The starting design is a nanobody modelled against a STAS domain-containing protein from Rhodospirillales.

Target sequence: MDYAFTTIEGCDGILLSGRCTYEDGTRFHDMLRDWDFAASPKVPIDLRFVTFIDSAAIGMMFILANRCREAGGHIIASGAAPHILRALRRAALDRYMEFR

Starting nanobody: QVQLQESGGGLVQAGGSLRLSCAASGSISSIGTMGWYRQAPGKEREFVAAIDSYRDTNYADSVKGRFTISRDNAKNTVYLQMNSLKPEDTAVYYCAVVVSGRRSVLYWGQGTQVTVSS

Predicted starting complex, target first:
Amino acid sequence: MDYAFTTIEGCDGILLSGRCTYEDGTRFHDMLRDWDFAASPKVPIDLRFVTFIDSAAIGMMFILANRCREAGGHIIASGAAPHILRALRRAALDRYMEFR
Amino acid sequence: QVQLQESGGGLVQAGGSLRLSCAASGSISSIGTMGWYRQAPGKEREFVAAIDSYRDTNYADSVKGRFTISRDNAKNTVYLQMNSLKPEDTAVYYCAVVVSGRRSVLYWGQGTQVTVSS
Repeated sequence: MDYAFTTIEGCDGILLSGRCTYEDGTRFHDMLRDWDFAASPKVPIDLRFVTFIDSAAIGMMFILANRCREAGGHIIASGAAPHILRALRRAALDRYMEFR
Repeated sequence: QVQLQESGGGLVQAGGSLRLSCAASGSISSIGTMGWYRQAPGKEREFVAAIDSYRDTNYADSVKGRFTISRDNAKNTVYLQMNSLKPEDTAVYYCAVVVSGRRSVLYWGQGTQVTVSS
């Protein structure tokens, strides 16, 4: 998993890319530590470059959504490929973030 | 720093083919996912295709079956083979490359024009 903090539609946001798996726990933790949840009520996440996601990485996405909600914000995830979006929806992640 | 050079755009008749190339150069430690976006006049930039370092791929539904993304890691180059081109494929095509690091960086190319005439 690669993550980049970048501007998405005029807001500070996150691009995720590559394979997001159970092996990415440390990198995901670093991303959560480095992101300023209090600075923005909206967190755009670009998923267009995500090619694979497993159940552990979906769990990490729930942690991200919870951290954002606790800070009074919400996540807008965009551009997931059909097989990625299907996995995220089957896990009910769409109850915790907006998919576009 | 990293520079992206797109090439291979041009004018082609509907049903024709083009191959786009994008070469990354400069101080490159590691390249992650590479991809293509496009922007038609009056429209927002849209995703076309991506390929990761394991060569797993994603395609937009509108190009699936017609376009093929590939990469040559020795040349730090990503390709987009575009077959069965339609007038709706007319756009400026942008290369996008993730350079991996402690915090990864996304680079964009300057774009190359593809025009498909009917």

Residues are numbered sequentially along each chain, not by an antibody scheme. Every structure here, and every gain or loss in binding, is a computed estimate rather than a measurement.

The nanobody wraps the target's loop residue Phe49 with Thr33 of CDR1, framework Tyr37 and Phe47, Ala50 of CDR2, and Ala96 and Val98 of CDR3. CDR2 also meets target Arg19, Val50 and Thr51. CDR3 runs along the target's N-terminal strand, from Asp2 to Phe5, and reaches the helix carrying Arg27 and Asp34. Each mutant is compared with its parent, the best design so far, and replacements always refer to the nanobody.

Mutant 1 is Asp52→Pro + Ala96→Lys + Ser104→Thr + Val105→Tyr. Asp52 hydrogen-bonds to target Thr51, Ala96 touches target Phe49, Ser104 bonds to target Asp2 and the Tyr3 backbone, and Val105 grazes target Ala4. Prediction: probably a much worse binder. No reliable bound arrangement emerges. Proline cannot make the aspartate's hydrogen bond, and lysine brings charge into a hydrophobic patch, but the blame cannot be apportioned.

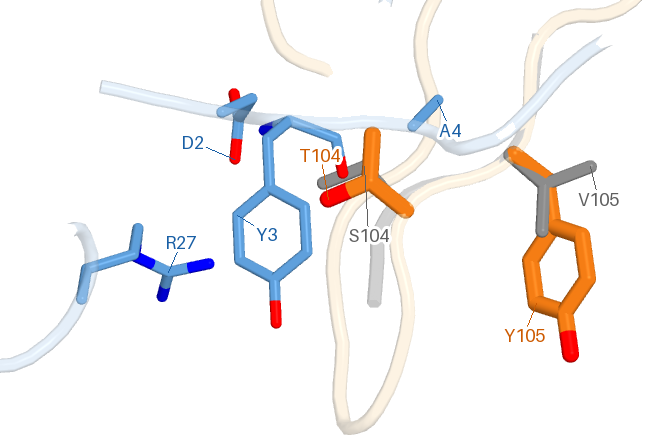
Ser104→Thr and Val105→Tyr laid onto the parent's pose, with old side chains gray, new ones orange, and target Asp2, Tyr3, Ala4 and Arg27 blue. In every panel, a dashed line is a polar contact in that particular model; only those that persist from model to model count as bonds in the text.

Mutant 2 is Asp52→Gly + Tyr54→Asn + Asn58→Leu + Arg102→Trp. In CDR2, Asp52 bonds to target Thr51, Tyr54 lies against target Arg19, and Asn58 bonds to the target's Val50 backbone. Arg102 in CDR3 sits near the like charge of target Arg33. This mutant should bind far less avidly than the parent. Its placement is uncertain, perhaps because so much of CDR2's hydrogen bonding disappears at once.

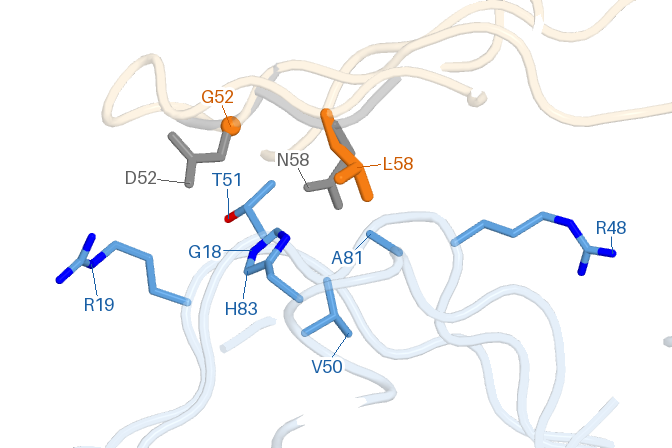
Asn58→Leu and Asp52→Gly laid onto the parent's pose, near target Arg19, Val50, Thr51 and Ala81.

Mutant 3 is Ser30→Arg + Ala96→Leu + Ser100→Arg + Val105→Thr. Ser30 in CDR1 has no steady contact. In CDR3, Ala96 touches target Phe49, Ser100 hydrogen-bonds to target Asp2, and Val105 brushes target Ala4. Together these are a predicted improvement for binding, and the mutant becomes the parent.

Leu96 offers Phe49 a larger hydrophobic surface, and Arg100 forms a salt bridge with Asp2, despite lying near target Arg27. Arg30 and Thr105 make no lasting contact. Elsewhere, Arg102 gains a salt bridge to target Asp30 and Leu106 settles against target Ala4, while Val98 and Ser104 let go of Asp2 and Arg103 loses its bridge to target Asp34. Better packing and charge pairing are plausible causes, though no replacement is tested alone.

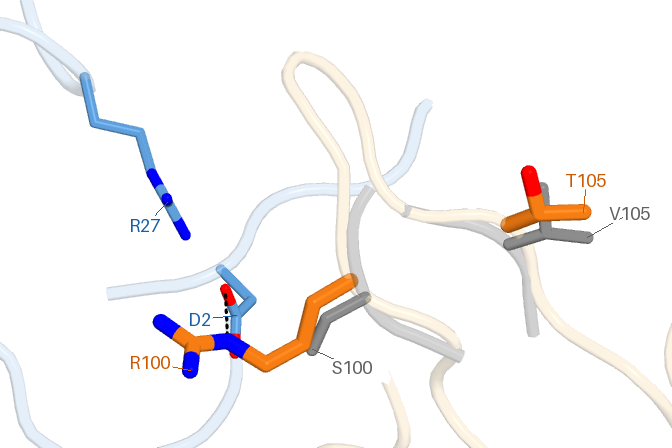
Ser100→Arg and Val105→Thr, with target Asp2 and Arg27.

Mutant 4 is Ser53→Thr, at a CDR2 position with no steady target contact. Prediction: probably a better binder, so it is carried forward. Thr53 also stays clear of the target, although Arg103 regains its salt bridge with target Asp34. The branched side chain might steady CDR2, but the local contacts do not explain the gain.

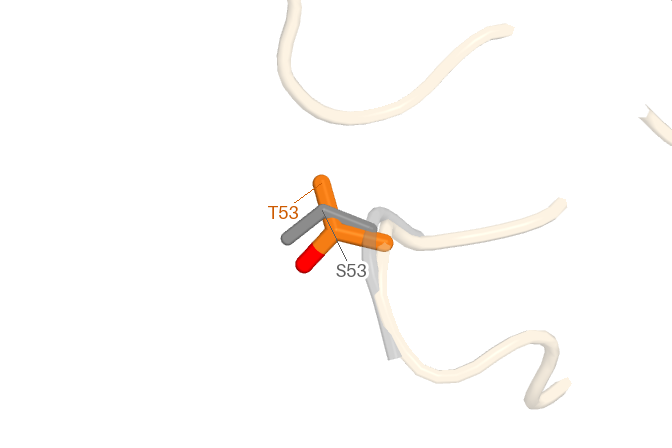
Ser53→Thr, with no target residue close enough to be drawn.

Mutant 5 is Gly35→Met. This glycine, at the end of CDR1, only just reaches target Phe49. The mutant should bind much less avidly than the parent. The model finds no convincing way to seat it. Glycine's lack of a side chain probably leaves room for the phenyl ring, and methionine would fill that space.

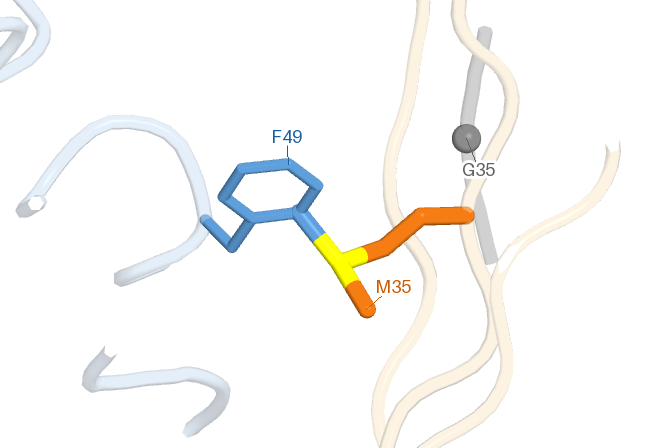
Gly35→Met beside target Phe49.

Mutant 6 is Ala50→Val + Asp56→Ser, both in CDR2. Ala50 rests against target Phe49, and Asp56 forms a salt bridge with target Arg19. The pair is a large predicted setback for binding. Val50 touches target Thr51 instead of Phe49, Ser56 merely skims Arg19 and Thr51, and Asn58 loses a hydrogen bond it has been making to the target's Arg48 backbone. The missing charge pair, crowding near Phe49, or both could be responsible.

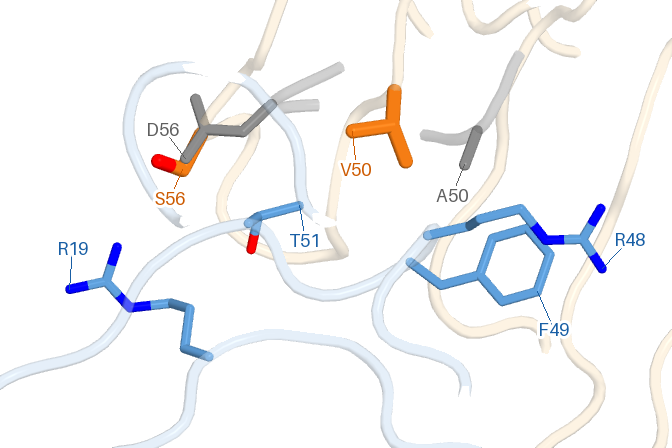
Ala50→Val and Asp56→Ser, with target Arg19, Arg48, Phe49 and Thr51.

Mutant 7 is Ser29→Leu + Gly101→Ala. Ser29 in CDR1 has no regular partner, and Gly101 in CDR3 makes only glancing contact with target Arg27. Prediction: probably a better binder, and it becomes the parent. Leu29 stays off the target, while the Ala101 backbone hydrogen-bonds to Arg27. Alanine may restrict the loop helpfully, but glycine makes the same bond in the starting design, and Leu29 may contribute.

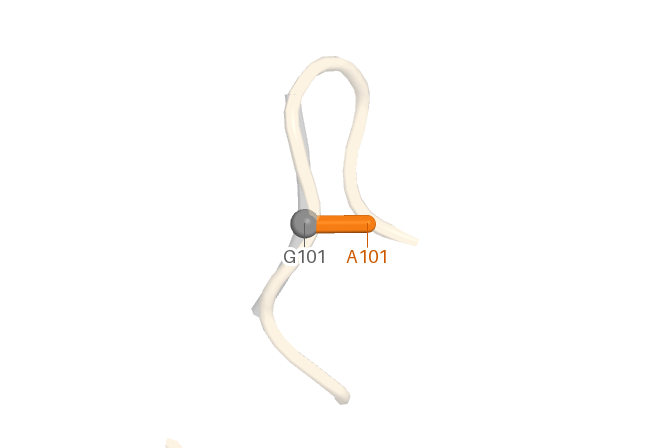
Gly101→Ala, with no target residue near enough to be drawn.

Mutant 8 is Asp52→Tyr, replacing the CDR2 residue that touches and hydrogen-bonds to target Thr51. It should bind far less avidly than the parent. No dependable complex is modelled. Since this replacement comes alone, position 52 is clearly sensitive in the predictions, probably because a large ring cannot fit where the short carboxylate does.

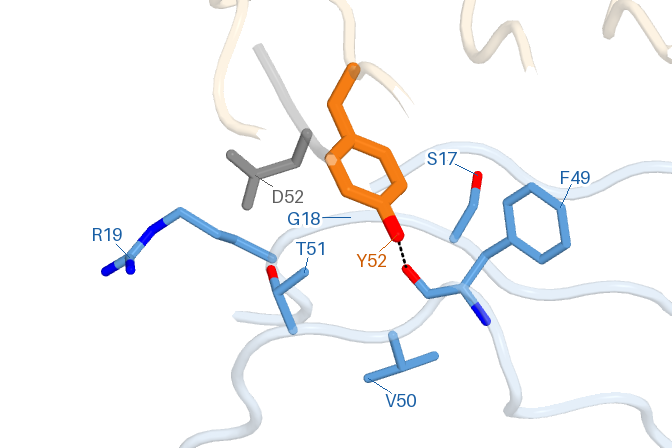
Asp52→Tyr among target Ser17, Gly18, Arg19, Phe49 and Thr51.

Mutant 9 is Asn58→Gln + Val98→Asp + Ala101→Tyr + Leu106→Met. Asn58 bonds to the target backbone at Arg48 and Val50, Val98 touches target Phe49, and the Ala101 backbone bonds to target Arg27. Leu106 lies across target Ala4, Thr6 and Leu15. This set is a major predicted setback for binding, and its position on the target is unresolved. A carboxylate beside Phe49 is one suspect, as is a longer amide overshooting the backbone groups that Asn58 reaches.

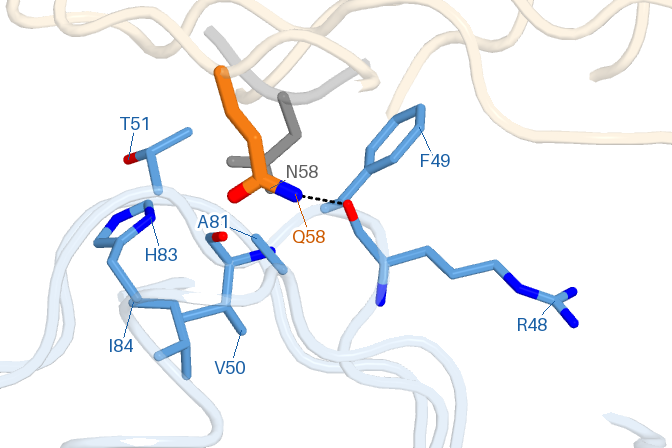
Asn58→Gln near target Arg48, Val50, Thr51 and Ala81.

Mutant 10 is Asp52→His, again replacing the hydrogen-bond partner of target Thr51. Prediction: probably a much worse binder. His52 leaves Thr51, lies against target Gly18 and Phe49, and bonds to the Phe49 backbone. Nanobody Thr33 trades Gly18 and Phe49 for target Ser17 and Asp2, and Tyr37 loses target Arg48. The ring seems to displace a well-fitted arrangement, and the new hydrogen bonds do not make up for it.

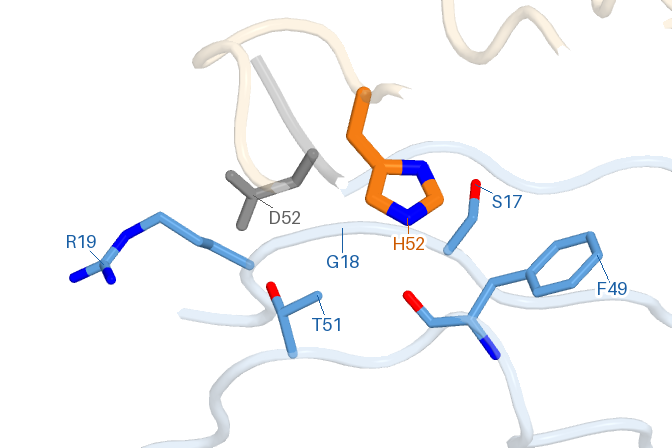
Asp52→His, with target Ser17, Gly18, Phe49 and Thr51.

Mutant 11 is Val98→Asn + Arg100→Asn + Ala101→Ser + Arg102→Tyr, all in CDR3. Val98 touches target Phe49, Arg100 pairs with target Asp2, and Ala101 bonds to target Arg27. In this parent, Arg102 bridges to both Asp30 and Asp34 of the target. The mutant should bind far less avidly than the parent. It cannot be placed with any certainty, plausibly because it gives up salt bridges and hydrophobic contact together.

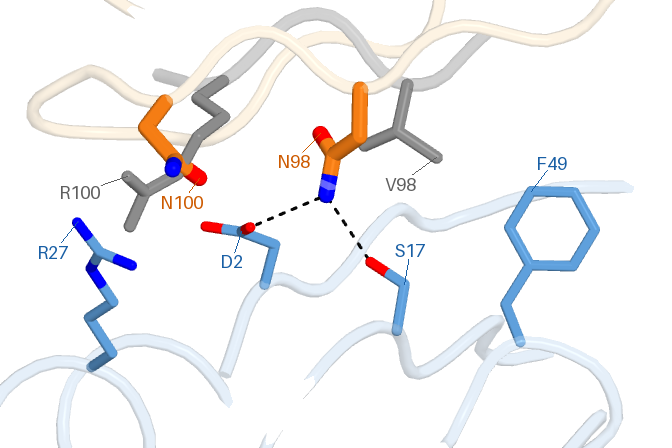
Val98→Asn and Arg100→Asn, with target Asp2, Ser17, Arg27 and Phe49.

Mutant 12 is Arg102→Tyr alone, changing the residue that pairs with Asp30 and Asp34 on the target helix. It is a large predicted setback for binding. Tyr102 still rests on Asp30, hydrogen-bonds to target Arg33 and Asp34, and reaches target Arg27 through its backbone. These neutral contacts appear to be a poor substitute for a positive charge between carboxylates.

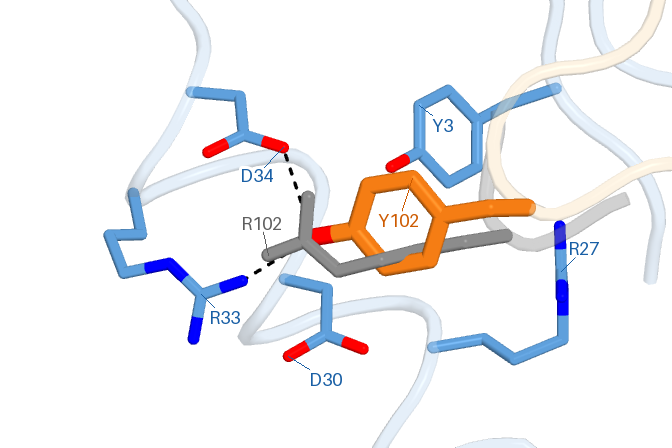
Arg102→Tyr beside target Arg27, Asp30, Arg33 and Asp34.

Mutant 13 is Arg102→Lys + Arg103→Lys. Arg102 bridges target Asp30 and Asp34, while Arg103 lies on target Tyr3 and Phe5. Prediction: probably a much worse binder. Lys103 keeps the aromatic contacts. Lys102 touches Asp30 and bonds to target Arg27 through its backbone, but forms no salt bridge and sits near target Arg33. Charge alone seems insufficient. Arginine's broad guanidinium group may be needed to span the aspartates, though a cost at 103 cannot be excluded.

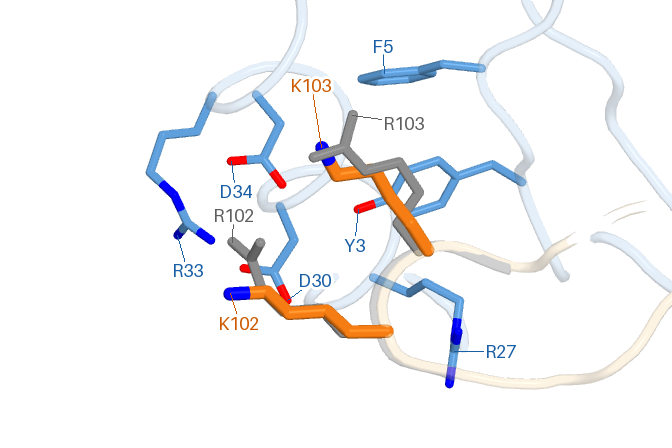
Arg102→Lys and Arg103→Lys, with target Tyr3, Phe5, Asp30, Arg33 and Asp34.

Mutant 14 is Tyr54→Gly + Arg102→Tyr. Tyr54 lies against target Arg19, and Arg102 pairs with target Asp30 and Asp34. The mutant should bind much less avidly than the parent. Gly54 has no steady contact, and Tyr102 again swaps salt bridges for hydrogen bonds to target Arg33 and Asp34. Tyr102 is so costly alone that the value of Tyr54 cannot be read from this result.

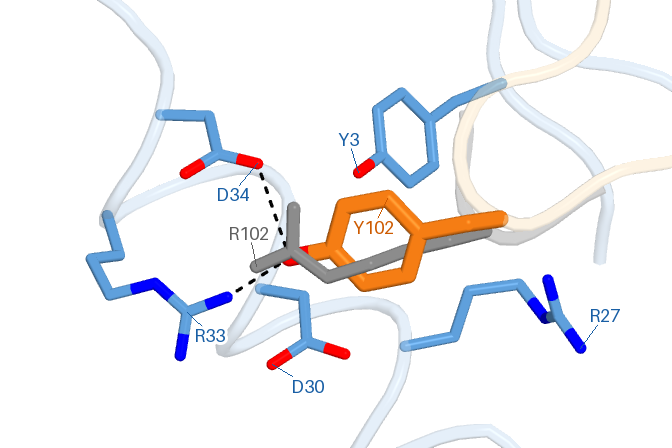
Arg102→Tyr, with target Tyr3, Asp30, Arg33 and Asp34.

Mutant 15 is Ala101→Gly + Arg102→Tyr. The Ala101 backbone bonds to target Arg27, and Arg102 holds target Asp30 and Asp34. The pair is a predicted setback for binding, though a smaller one than Arg102→Tyr alone. Gly101 keeps the Arg27 bond, and Tyr102 makes the same contacts as in mutant 12. The lost salt bridges probably account for the decline. A more flexible loop may accommodate tyrosine better, but the contacts do not show why the penalty shrinks.

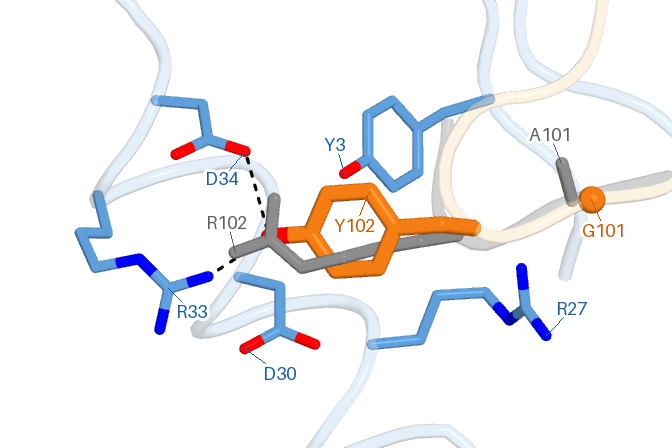
Arg102→Tyr and Ala101→Gly near target Arg27, Asp30, Arg33 and Asp34.

Mutant 16 is Met34→Ile + Leu96→Met. Met34 in CDR1 grazes target Phe49, and Leu96 in CDR3 presses against it. Prediction: probably a worse binder. Both new residues keep those contacts, while Ala101 loses its backbone bond to target Arg27. A subtle repacking may shift CDR3, but neither replacement can be singled out.

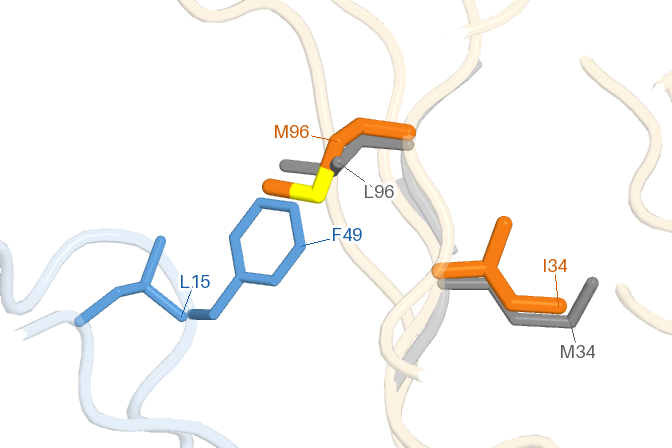
Leu96→Met and Met34→Ile, with target Leu15 and Phe49.

The best design overall is mutant 7, which carries Ser29→Leu + Ser30→Arg + Ser53→Thr + Ala96→Leu + Ser100→Arg + Gly101→Ala + Val105→Thr. Its interface is modelled with confidence, and it is predicted to bind far better than the starting design.

Final nanobody: QVQLQESGGGLVQAGGSLRLSCAASGSILRIGTMGWYRQAPGKEREFVAAIDTYRDTNYADSVKGRFTISRDNAKNTVYLQMNSLKPEDTAVYYCLVVVRARRSTLYWGQGTQVTVSS

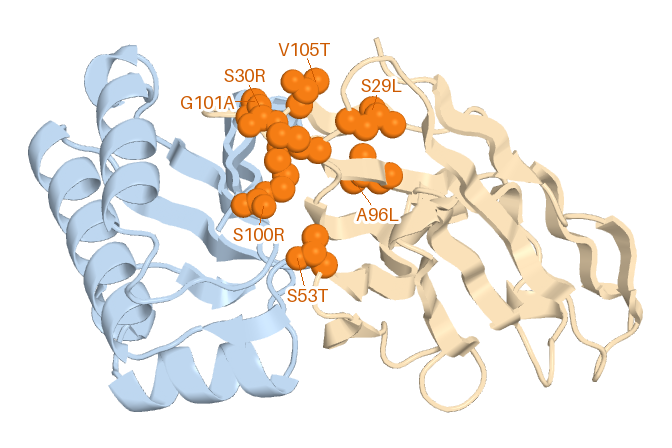
The whole final complex, with the target pale blue, the nanobody pale orange, and side chains that differ from the start as orange spheres.

The predictions favor a snug, uncharged pocket for target Phe49, lined by nanobody Thr33, Tyr37, Phe47, Ala50, Leu96 and Val98, with glycine at 35 leaving room. In CDR2 they favor short polar side chains: Asp52 for target Thr51, Asn58 for the target backbone at Arg48 and Val50, and Asp56, alongside aromatic Tyr54, for target Arg19. In CDR3 they favor arginine at 102 for target Asp30 and Asp34 and at 100 for target Asp2, with Arg103, Ser104 and hydrophobic Leu106 lying along the target's N-terminal strand.

The best-supported things to avoid are bulk at 35, rings at 52 and tyrosine at 102, each tested alone. Polar or charged side chains beside Phe49, loss of Asp56, and lysine in place of the arginines at 102 and 103 also look unfavorable, though only from combined replacements.